Scientist: How does a small protein grip a surface where acids, bases and exposed backbone are mixed in with a few nonpolar side chains? That is the problem at this site on a lipocalin-like domain-containing protein from Massilia.

The target sequence, possibly one domain of the protein, is: MTAPVIATLALAALPAWADAPADYEQAVVGKWRLTAALDGADVTSLDEKEAQRLVGRVFTIRRDAITFGDRKCGPSEFEAESVEPRMFVREQFHADAAKLHLPSPVTVVDLSCTSVFIKNAVTLVIAWKGWFFDAVRVKR

The starting minibinder, 73 residues long, is: DEARRRFRDVAAAYLRERGLSLAPFDRMFKQYSKGFGDEPEGERIALYEKFVERFIALLEEDPAFVREFALPQ

Here is the predicted structure of the unmutated complex.
Amino acid sequence: MTAPVIATLALAALPAWADAPADYEQAVVGKWRLTAALDGADVTSLDEKEAQRLVGRVFTIRRDAITFGDRKCGPSEFEAESVEPRMFVREQFHADAAKLHLPSPVTVVDLSCTSVFIKNAVTLVIAWKGWFFDAVRVKR
Amino acid sequence: DEARRRFRDVAAAYLRERGLSLAPFDRMFKQYSKGFGDEPEGERIALYEKFVERFIALLEEDPAFVREFALPQ
């Protein structure tokens, strides 16, 4: 009897890309200034003018809270997954990844109130209310 | 969240009337509504309503959008 009990489920699929949860947490914890409104999903609550007004604001990610303007959301477990961006963005957001310029594959980190894509060491793409924003790490 | 379920049910009824699939809506609404639990109820309701209104408007205006929901599932 193979060990379907065990570990079959845990073994093959997930641990490899959640390989260092502290590393992903460290990669996204911090303050991030929105630098561009890249694109909106097919259905979004923000139009382009509203999205552009968010550029320049700071998205703060901590282990216990995420804040953006007057908004605060609860703790995150920083679940990370390595995905092919075109399919993931289409399937999960009903959006087009073409203007996001994400690496392939890209690490997406699930925060309790949004998702972020790790573009590189100093840049995230942050999903927010149906729009995607470039964001750069801010030292504070 | 009761308000979230109520607006999901509005969209679901709309899709069912037209023989369209609910699954793509569920995925996009999940991503859109992520984190709304910390918003005051009135603001959550307004955001859910705006999303569903825009969703329905796209279904009515854009044949390419409708085709992405065409599979009964």
């Amino acid at each position: 009897m193979t060990a379907p009990v065990i570990a079959t489920l845990a073994l093959a699929a997930l641990p490899a890309w959640a390989d260092a949860p502290a590393d992903y947490e460290q990669a996204v914890v911090g303050k991030w200034r929105l630098t561009a409104a890249l694109d909106g999903a097919d259905v979004t609550s923000l139009d382009e003018k509203e999205a552009q007004r968010l550029v320049g604001r700071v998205f703060t990610i901590r282990r216990d809270a995420i804040t953006f303007g007057d908004r605060k959301c609860g703790p995150s477990e920083f679940e990370a997954e390595s995905v092919e961006p075109r399919m993931f963005v289409r399937e999960q957001f009903h959006a087009d990844a073409a203007k996001l310029h994400l690496p392939s594959p890209v690490t997406v980190v699930d925060l309790s109130c949004t998702s972020v894509f790790i573009k590189n060491a100093v840049t995230l793409v942050i999903a927010w209310k149906g729009w995607f924003f470039d964001a750069v790490r801010v030292k504070r | 969240d009761e308000a979230r379920r109520r607006f999901r049910d509005v969209a679901a009824a709309y899709l069912r009337e037209r023989g369209l699939s609910l699954a793509p809506f569920d995925r996009m609404f999940k991503q859109y509504s992520k984190g709304f639990g910390d918003e005051p109820e009135g603001e959550r309701i307004a955001l859910y309503e705006k999303f569903v209104e825009r969703f329905i408007a796209l279904l009515e205006e854009d044949p390419a959008f409708v085709r992405e929901f065409a599979l009964p599932q």

Colleague: Every structure and binding effect here is a model prediction, not an experimental finding. Each candidate is made from the current lead, the best design so far, and compared with it.

Scientist: Does the binder swap E68H enhance predicted affinity over the start?

Colleague: No, it is comparable, so the start stays. In helix 4, E68 lies against target H94 and hydrogen-bonds to it, but sits near the like charge of target D42. Histidine keeps the H94 contacts and removes that pairing, to no evident benefit.

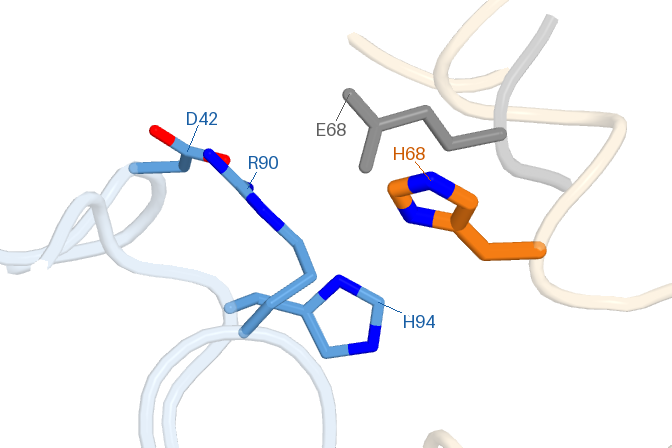
E68H near target D42, R90 and H94, with the old side chain gray, the new one orange and target residues blue. The close-ups each come from a single predicted structure, whose polar contacts are dashed; the text follows the consensus of the predictions, so the two can differ.

Scientist: How would you describe the impact of R54E on binding?

Colleague: Negligible, the model suggests, and R54 stays. This helix 3 arginine hydrogen-bonds to the backbone of target T44, whereas glutamate rests against target V43. One contact may compensate for the other.

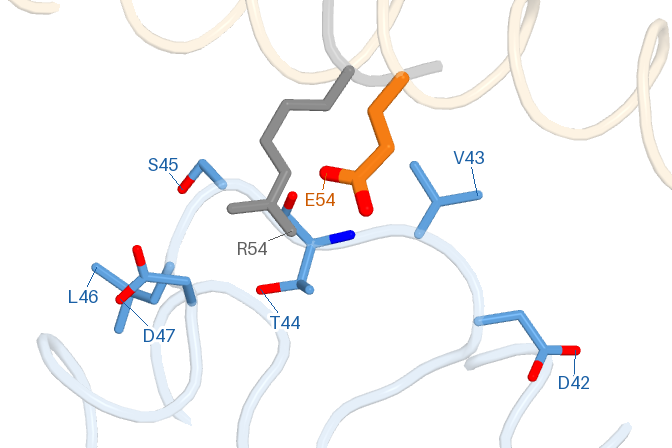
R54E beside the target stretch from D42 to D47.

Scientist: Briefly: L47D with L58K, and predicted binding?

Colleague: The pair improves it and becomes the current lead. Both sit in helix 3. L47 only grazes target S45 and K129, while aspartate forms a salt bridge with that lysine. Position 58 lies against target D42 either way, but lysine plausibly suits an acidic neighbor better. Neither swap can be credited alone.

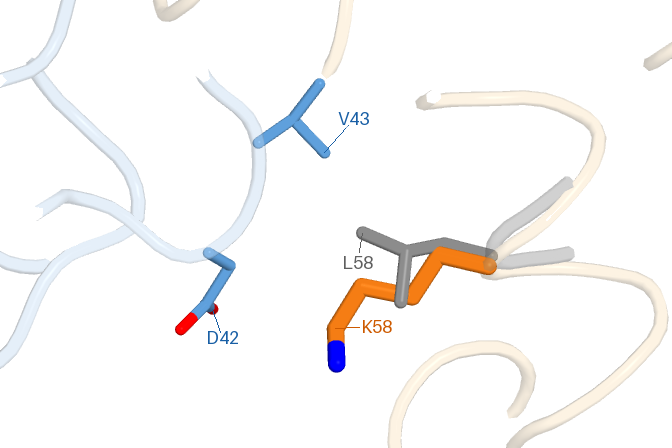
L58K with target D42 and V43.

Scientist: How should Y32A rank against the current lead?

Colleague: Above it in predicted binding, so it is kept. The helix 2 tyrosine hydrogen-bonds to target S45 and presses on S45 and K129; alanine hardly reaches target K129 and G130. Elsewhere, binder K50 gains a salt bridge to target E50, while binder Q31 loses a hydrogen bond to target S115. Removing the ring may let its neighbors settle better.

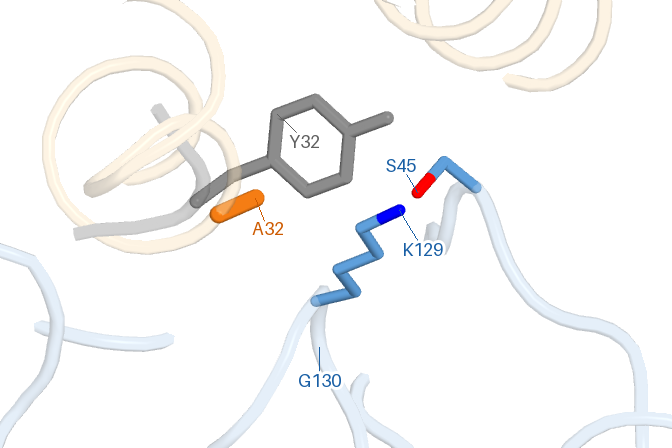
Y32A with target S45, K129 and G130.

Scientist: Describe the predicted binding consequence of Q31N.

Colleague: Decline. In helix 2, Q31 lies against target Q92 and F93. Asparagine keeps the F93 contact but trades packing on Q92 for a hydrogen bond to its backbone. The longer glutamine seems to fill this spot better, and it stays.

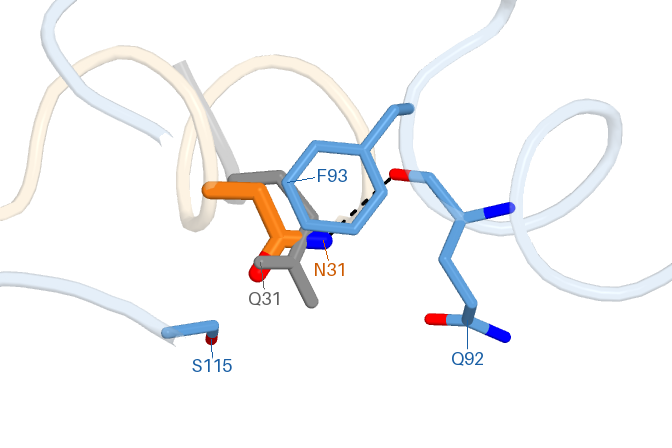
Q31N with target Q92, F93 and S115.

Scientist: Does K50Q represent an improvement in binding?

Colleague: No, a predicted regression. From helix 3, K50 hydrogen-bonds to the backbone of target S45 and pairs with target E50. Neutral glutamine does neither, and binder E43 also loses its salt bridge to target R71. Charge and reach probably both argue for keeping lysine.

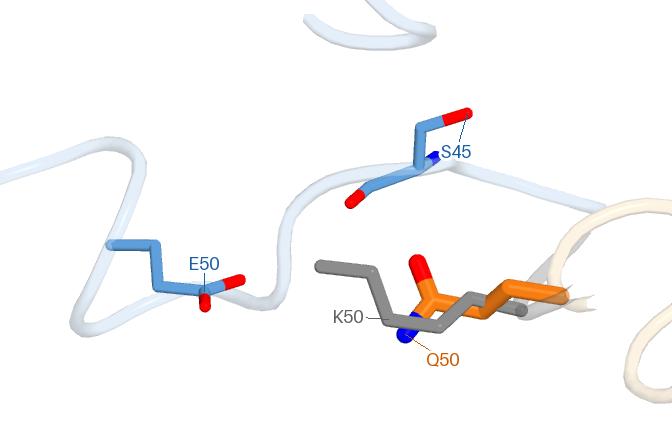
K50Q with target S45 and E50.

Scientist: Does the D38A candidate show enhanced affinity?

Colleague: Yes, enhanced in the prediction, and it becomes the current lead. D38 in helix 2 touches target C73; alanine touches both C73 and R71. A small nonpolar group may fit here without the cost of stripping water from a carboxylate.

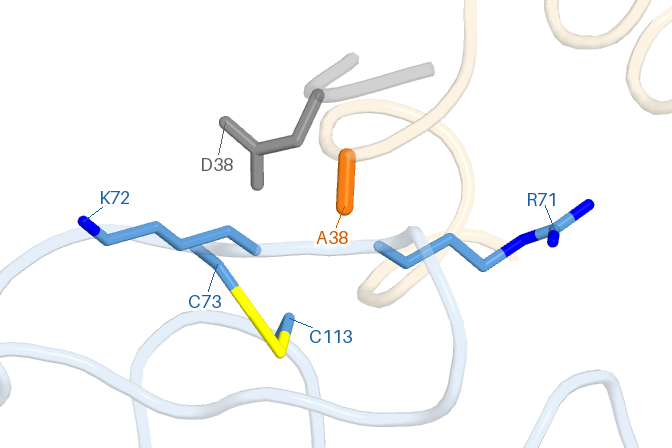
D38A with target R71, K72, C73 and C113.

Scientist: What impact is expected from F55M together with F65D?

Colleague: Strongly negative, so neither is kept. At 55 in helix 3, methionine preserves the contact with target V43. In helix 4, F65 covers target V43 and H94, whereas aspartate only brushes target D42, another acid. Several contacts shift elsewhere too. Lost aromatic packing is a likely cause, though this candidate cannot separate the swaps.

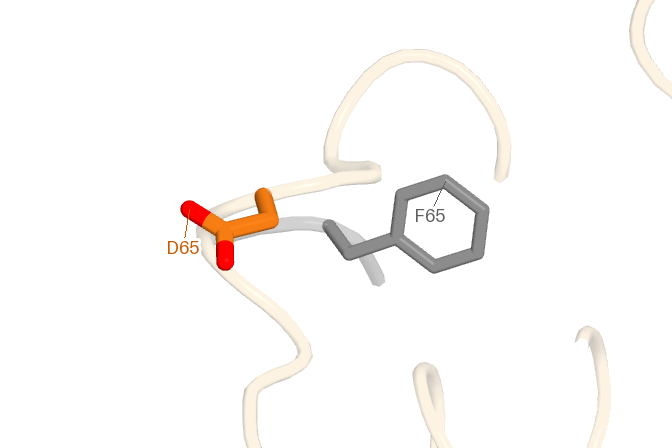
F65D, with the previous binder overlaid on the new pose.

Scientist: Briefly: K34Y and modelled binding?

Colleague: Impairs it, so K34 stays. This helix 2 lysine forms a salt bridge with target D110 and a hydrogen bond with target S115. Tyrosine lies along target S112, C113 and T114 but makes neither polar link, and packing apparently cannot replace them.

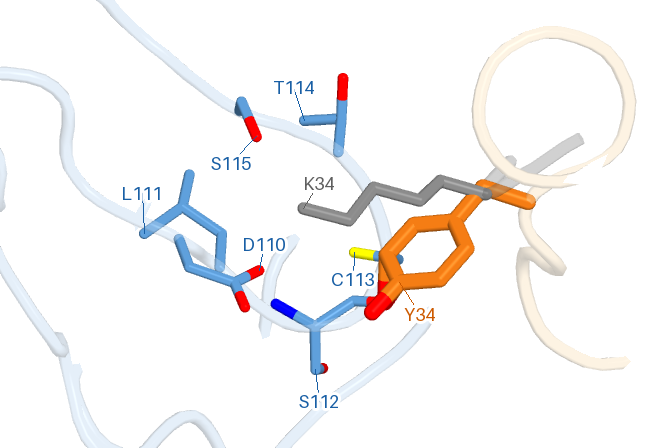
K34Y beside the target stretch from D110 to S115.

Scientist: Where does F65Q rank against the current lead?

Colleague: Below it in computed binding, and it is dropped. Glutamine gives up the ring's contacts with target V43 and H94 and scarcely meets target D42. Since a neutral replacement also suffers, the nonpolar ring itself seems valuable.

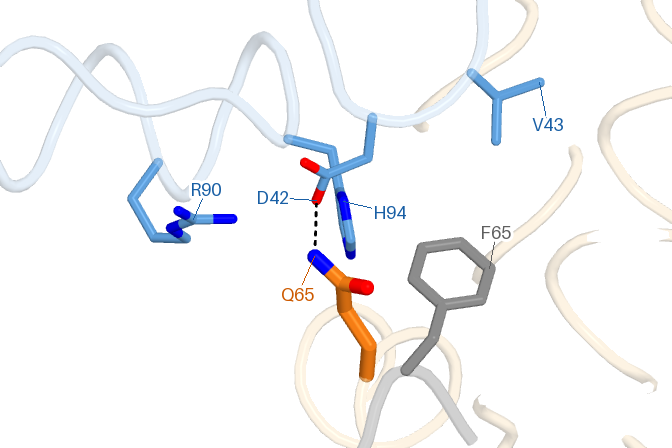
F65Q with target D42, V43, R90 and H94.

Scientist: A verdict on the predicted consequence of F51I?

Colleague: Decline, and a steep one. F51 in helix 3 rests on target V43 and T44, while isoleucine meets target S45 instead. Binder F65 also loses its hold on target V43 and H94. That suggests F51, which stays, helps seat the surrounding interface.

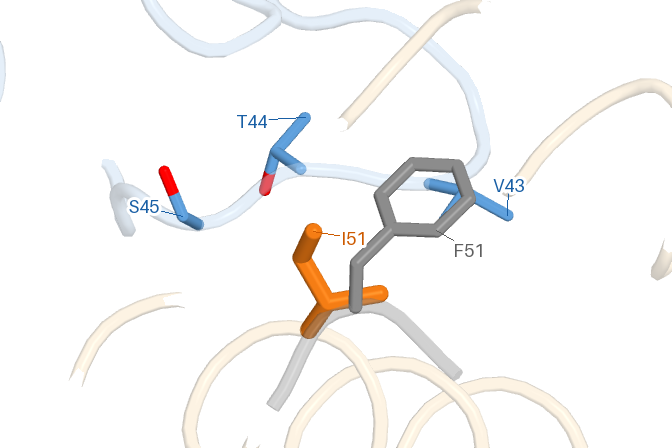
F51I with target V43, T44 and S45.

Scientist: Is A32Y an improvement in binding?

Colleague: No, the model shows a regression, so alanine remains. Tyrosine recovers its hydrogen bond to target S45 and its packing on target S45 and K129, while binder E43 loses its bridge to target R71. This agrees with the earlier comparison: a side chain can add contacts and still make a poorer overall fit.

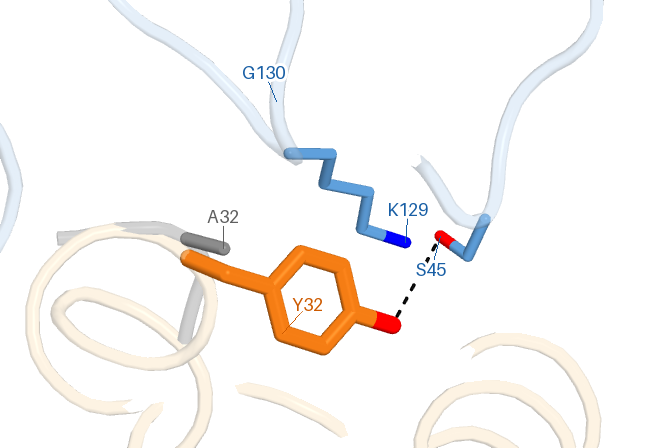
A32Y with target S45, K129 and G130.

Scientist: Does E43Y show enhanced affinity over the current lead?

Colleague: No, predicted affinity is comparable, and the lead is unchanged. E43 in helix 3 forms a salt bridge with target R71, which tyrosine merely skims. That bridge appears to be dispensable.

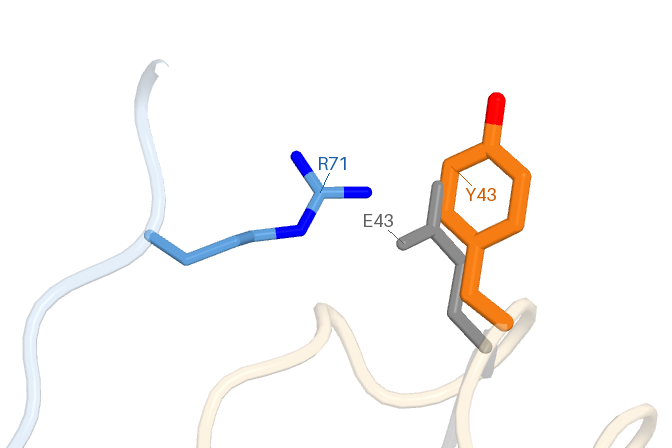
E43Y with target R71.

Scientist: How would you describe the expected impact of K50S?

Colleague: Negative, so lysine stays. In this lead's model, K50 lies against target S45, while serine barely reaches target T44 and S45. Binder R54 also loses its hydrogen bonds to the backbone of those residues. Serine is probably too short to support this loop.

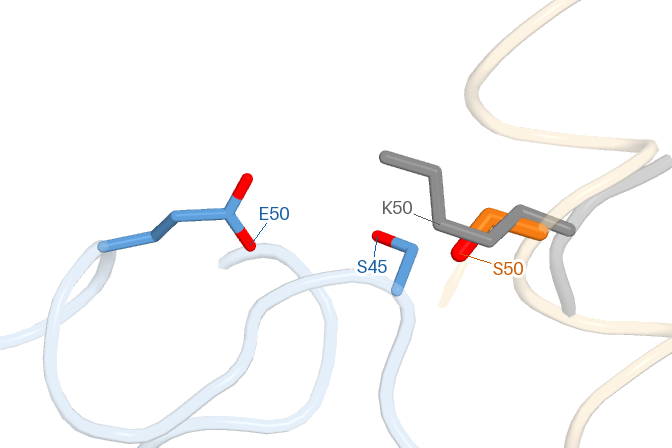
K50S with target S45 and E50.

Scientist: Briefly: F51W and predicted binding?

Colleague: Impairs it, so phenylalanine remains. Tryptophan still rests on target V43 and T44, extends to target S45 and adds a hydrogen bond to the V43 backbone. Elsewhere, binder K34 gains a hydrogen bond to the backbone of target L111, but binder F69 loses its contact with target H94. The larger ring may disturb the surrounding fit. Taken with isoleucine, this suggests that shape matters here as well as nonpolar character.

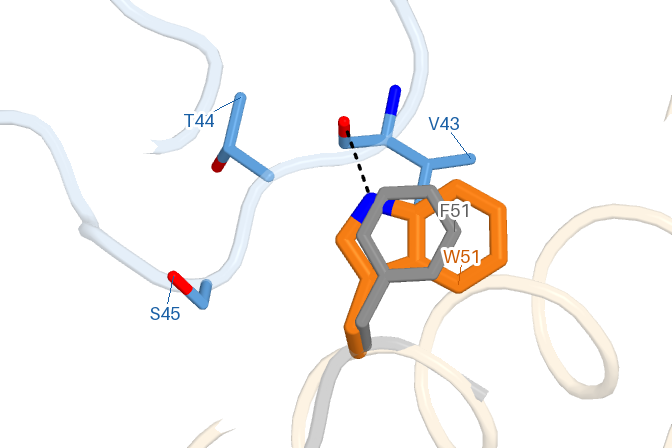
F51W with target V43, T44 and S45.

Scientist: How should E43V rank against the current lead?

Colleague: Above it in predicted binding, so it takes over as the lead. Valine gives up the bridge to target R71 and only grazes target K129, while binder K34 gains a hydrogen bond to the backbone of target L111. Tyrosine loses the same bridge without benefit, and the local contacts don't explain the gain; it may be indirect.

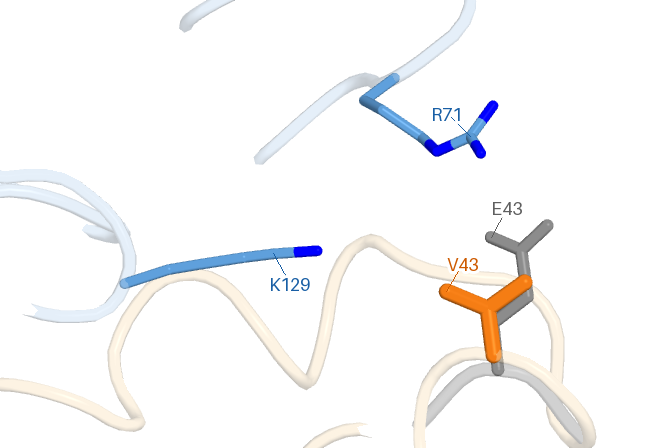
E43V with target R71 and K129.

Scientist: Describe the modelled binding consequence of G35H.

Colleague: Decline, and a large one, so glycine stays. G35 in helix 2 sits just within reach of target C113, W128 and K129. Histidine presses on W128 and K129 and hydrogen-bonds to the K129 backbone. However, binder Q31 loses its hydrogen bond to target S115, and binder K34 loses those to the backbone of target L111 and T114. The ring may keep the helix from approaching as closely.

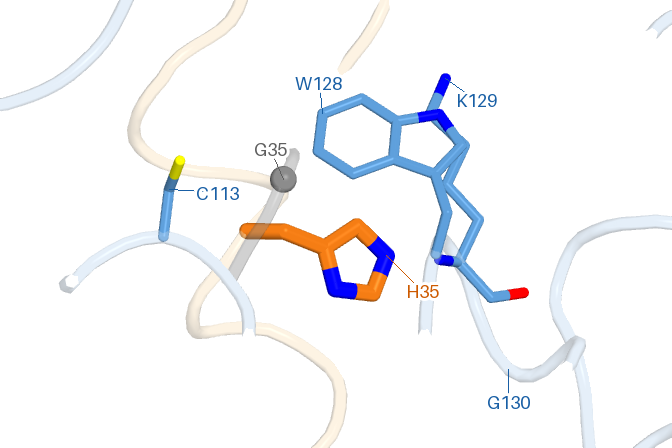
G35H with target C113, W128, K129 and G130.

Scientist: Does R27Y together with M28H represent an improvement in binding?

Colleague: No, a predicted regression, and both are dropped. In helix 2, R27 hydrogen-bonds to the backbone of target E91 and lies against target Q92; tyrosine keeps only the Q92 contact. Position 28 meets target V43 and H94 either way, though histidine is more polar than methionine. Binder K34 also loses its links to the backbone of target L111 and T114, while a few contacts form elsewhere. Either swap, or both, could be responsible.

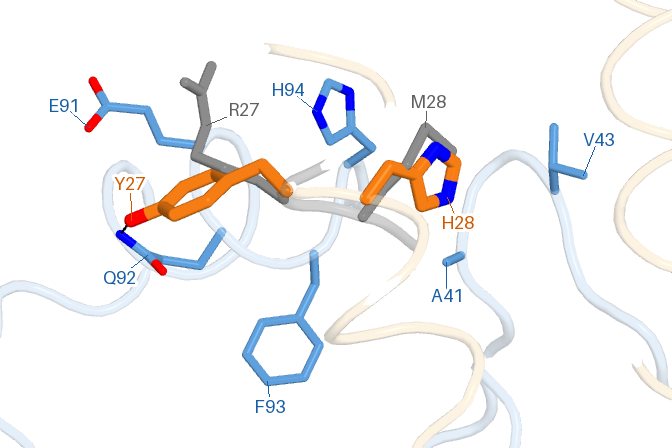
M28H and R27Y with target A41, V43 and the stretch from E91 to H94.

Scientist: Does K50R show enhanced affinity over the current lead?

Colleague: No, it is comparable in the prediction, and lysine stays. Arginine keeps the hydrogen bond to the backbone of target S45 and the salt bridge to target E50, and also leans on S45. Set beside glutamine and serine, it suggests that this position needs a long, positively charged side chain, and either of these will serve.

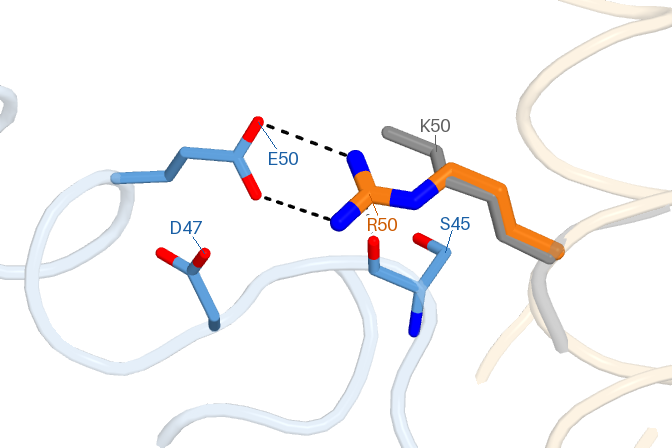
K50R with target S45, D47 and E50.

Scientist: Which design comes out best overall?

Colleague: The one carrying Y32A, D38A, E43V, L47D and L58K. Its predicted binding is far better than the start's, and its interface is modelled with confidence.

Its sequence is: DEARRRFRDVAAAYLRERGLSLAPFDRMFKQASKGFGAEPEGVRIADYEKFVERFIAKLEEDPAFVREFALPQ

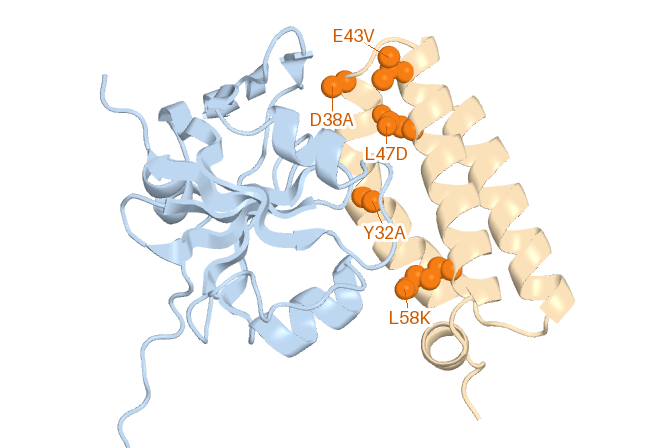
The final complex, with the target pale blue, the binder pale orange and the side chains that differ from the start as orange spheres.

Scientist: So what does this target want from a binder?

Colleague: The predictions favor a nonpolar cover over target V43 and H94, supplied by binder M28, F51, F55, F65 and F69. Phenylalanine is preferred to isoleucine or tryptophan at 51, and to glutamine at 65. Around that patch, they favor polar side chains with enough reach: glutamine at 31 against target Q92 and F93, lysine at 34 for target D110 and the nearby backbone, and lysine or arginine at 50 for target S45 and E50. Aspartate at 47, facing target K129, and lysine at 58, beside target D42, are favored as a pair.

Elsewhere, the predictions prefer compact residues: alanine at 32 and 38, glycine at 35 and valine at 43. Positions 54 and 68 tolerate the swaps tried. What they count against is a ring at 32, 34 or 35, a shorter side chain at 31 or 50, and a polar group in place of F65. A new hydrogen bond alone is no reason to keep a swap, since the rest of the interface may pay for it.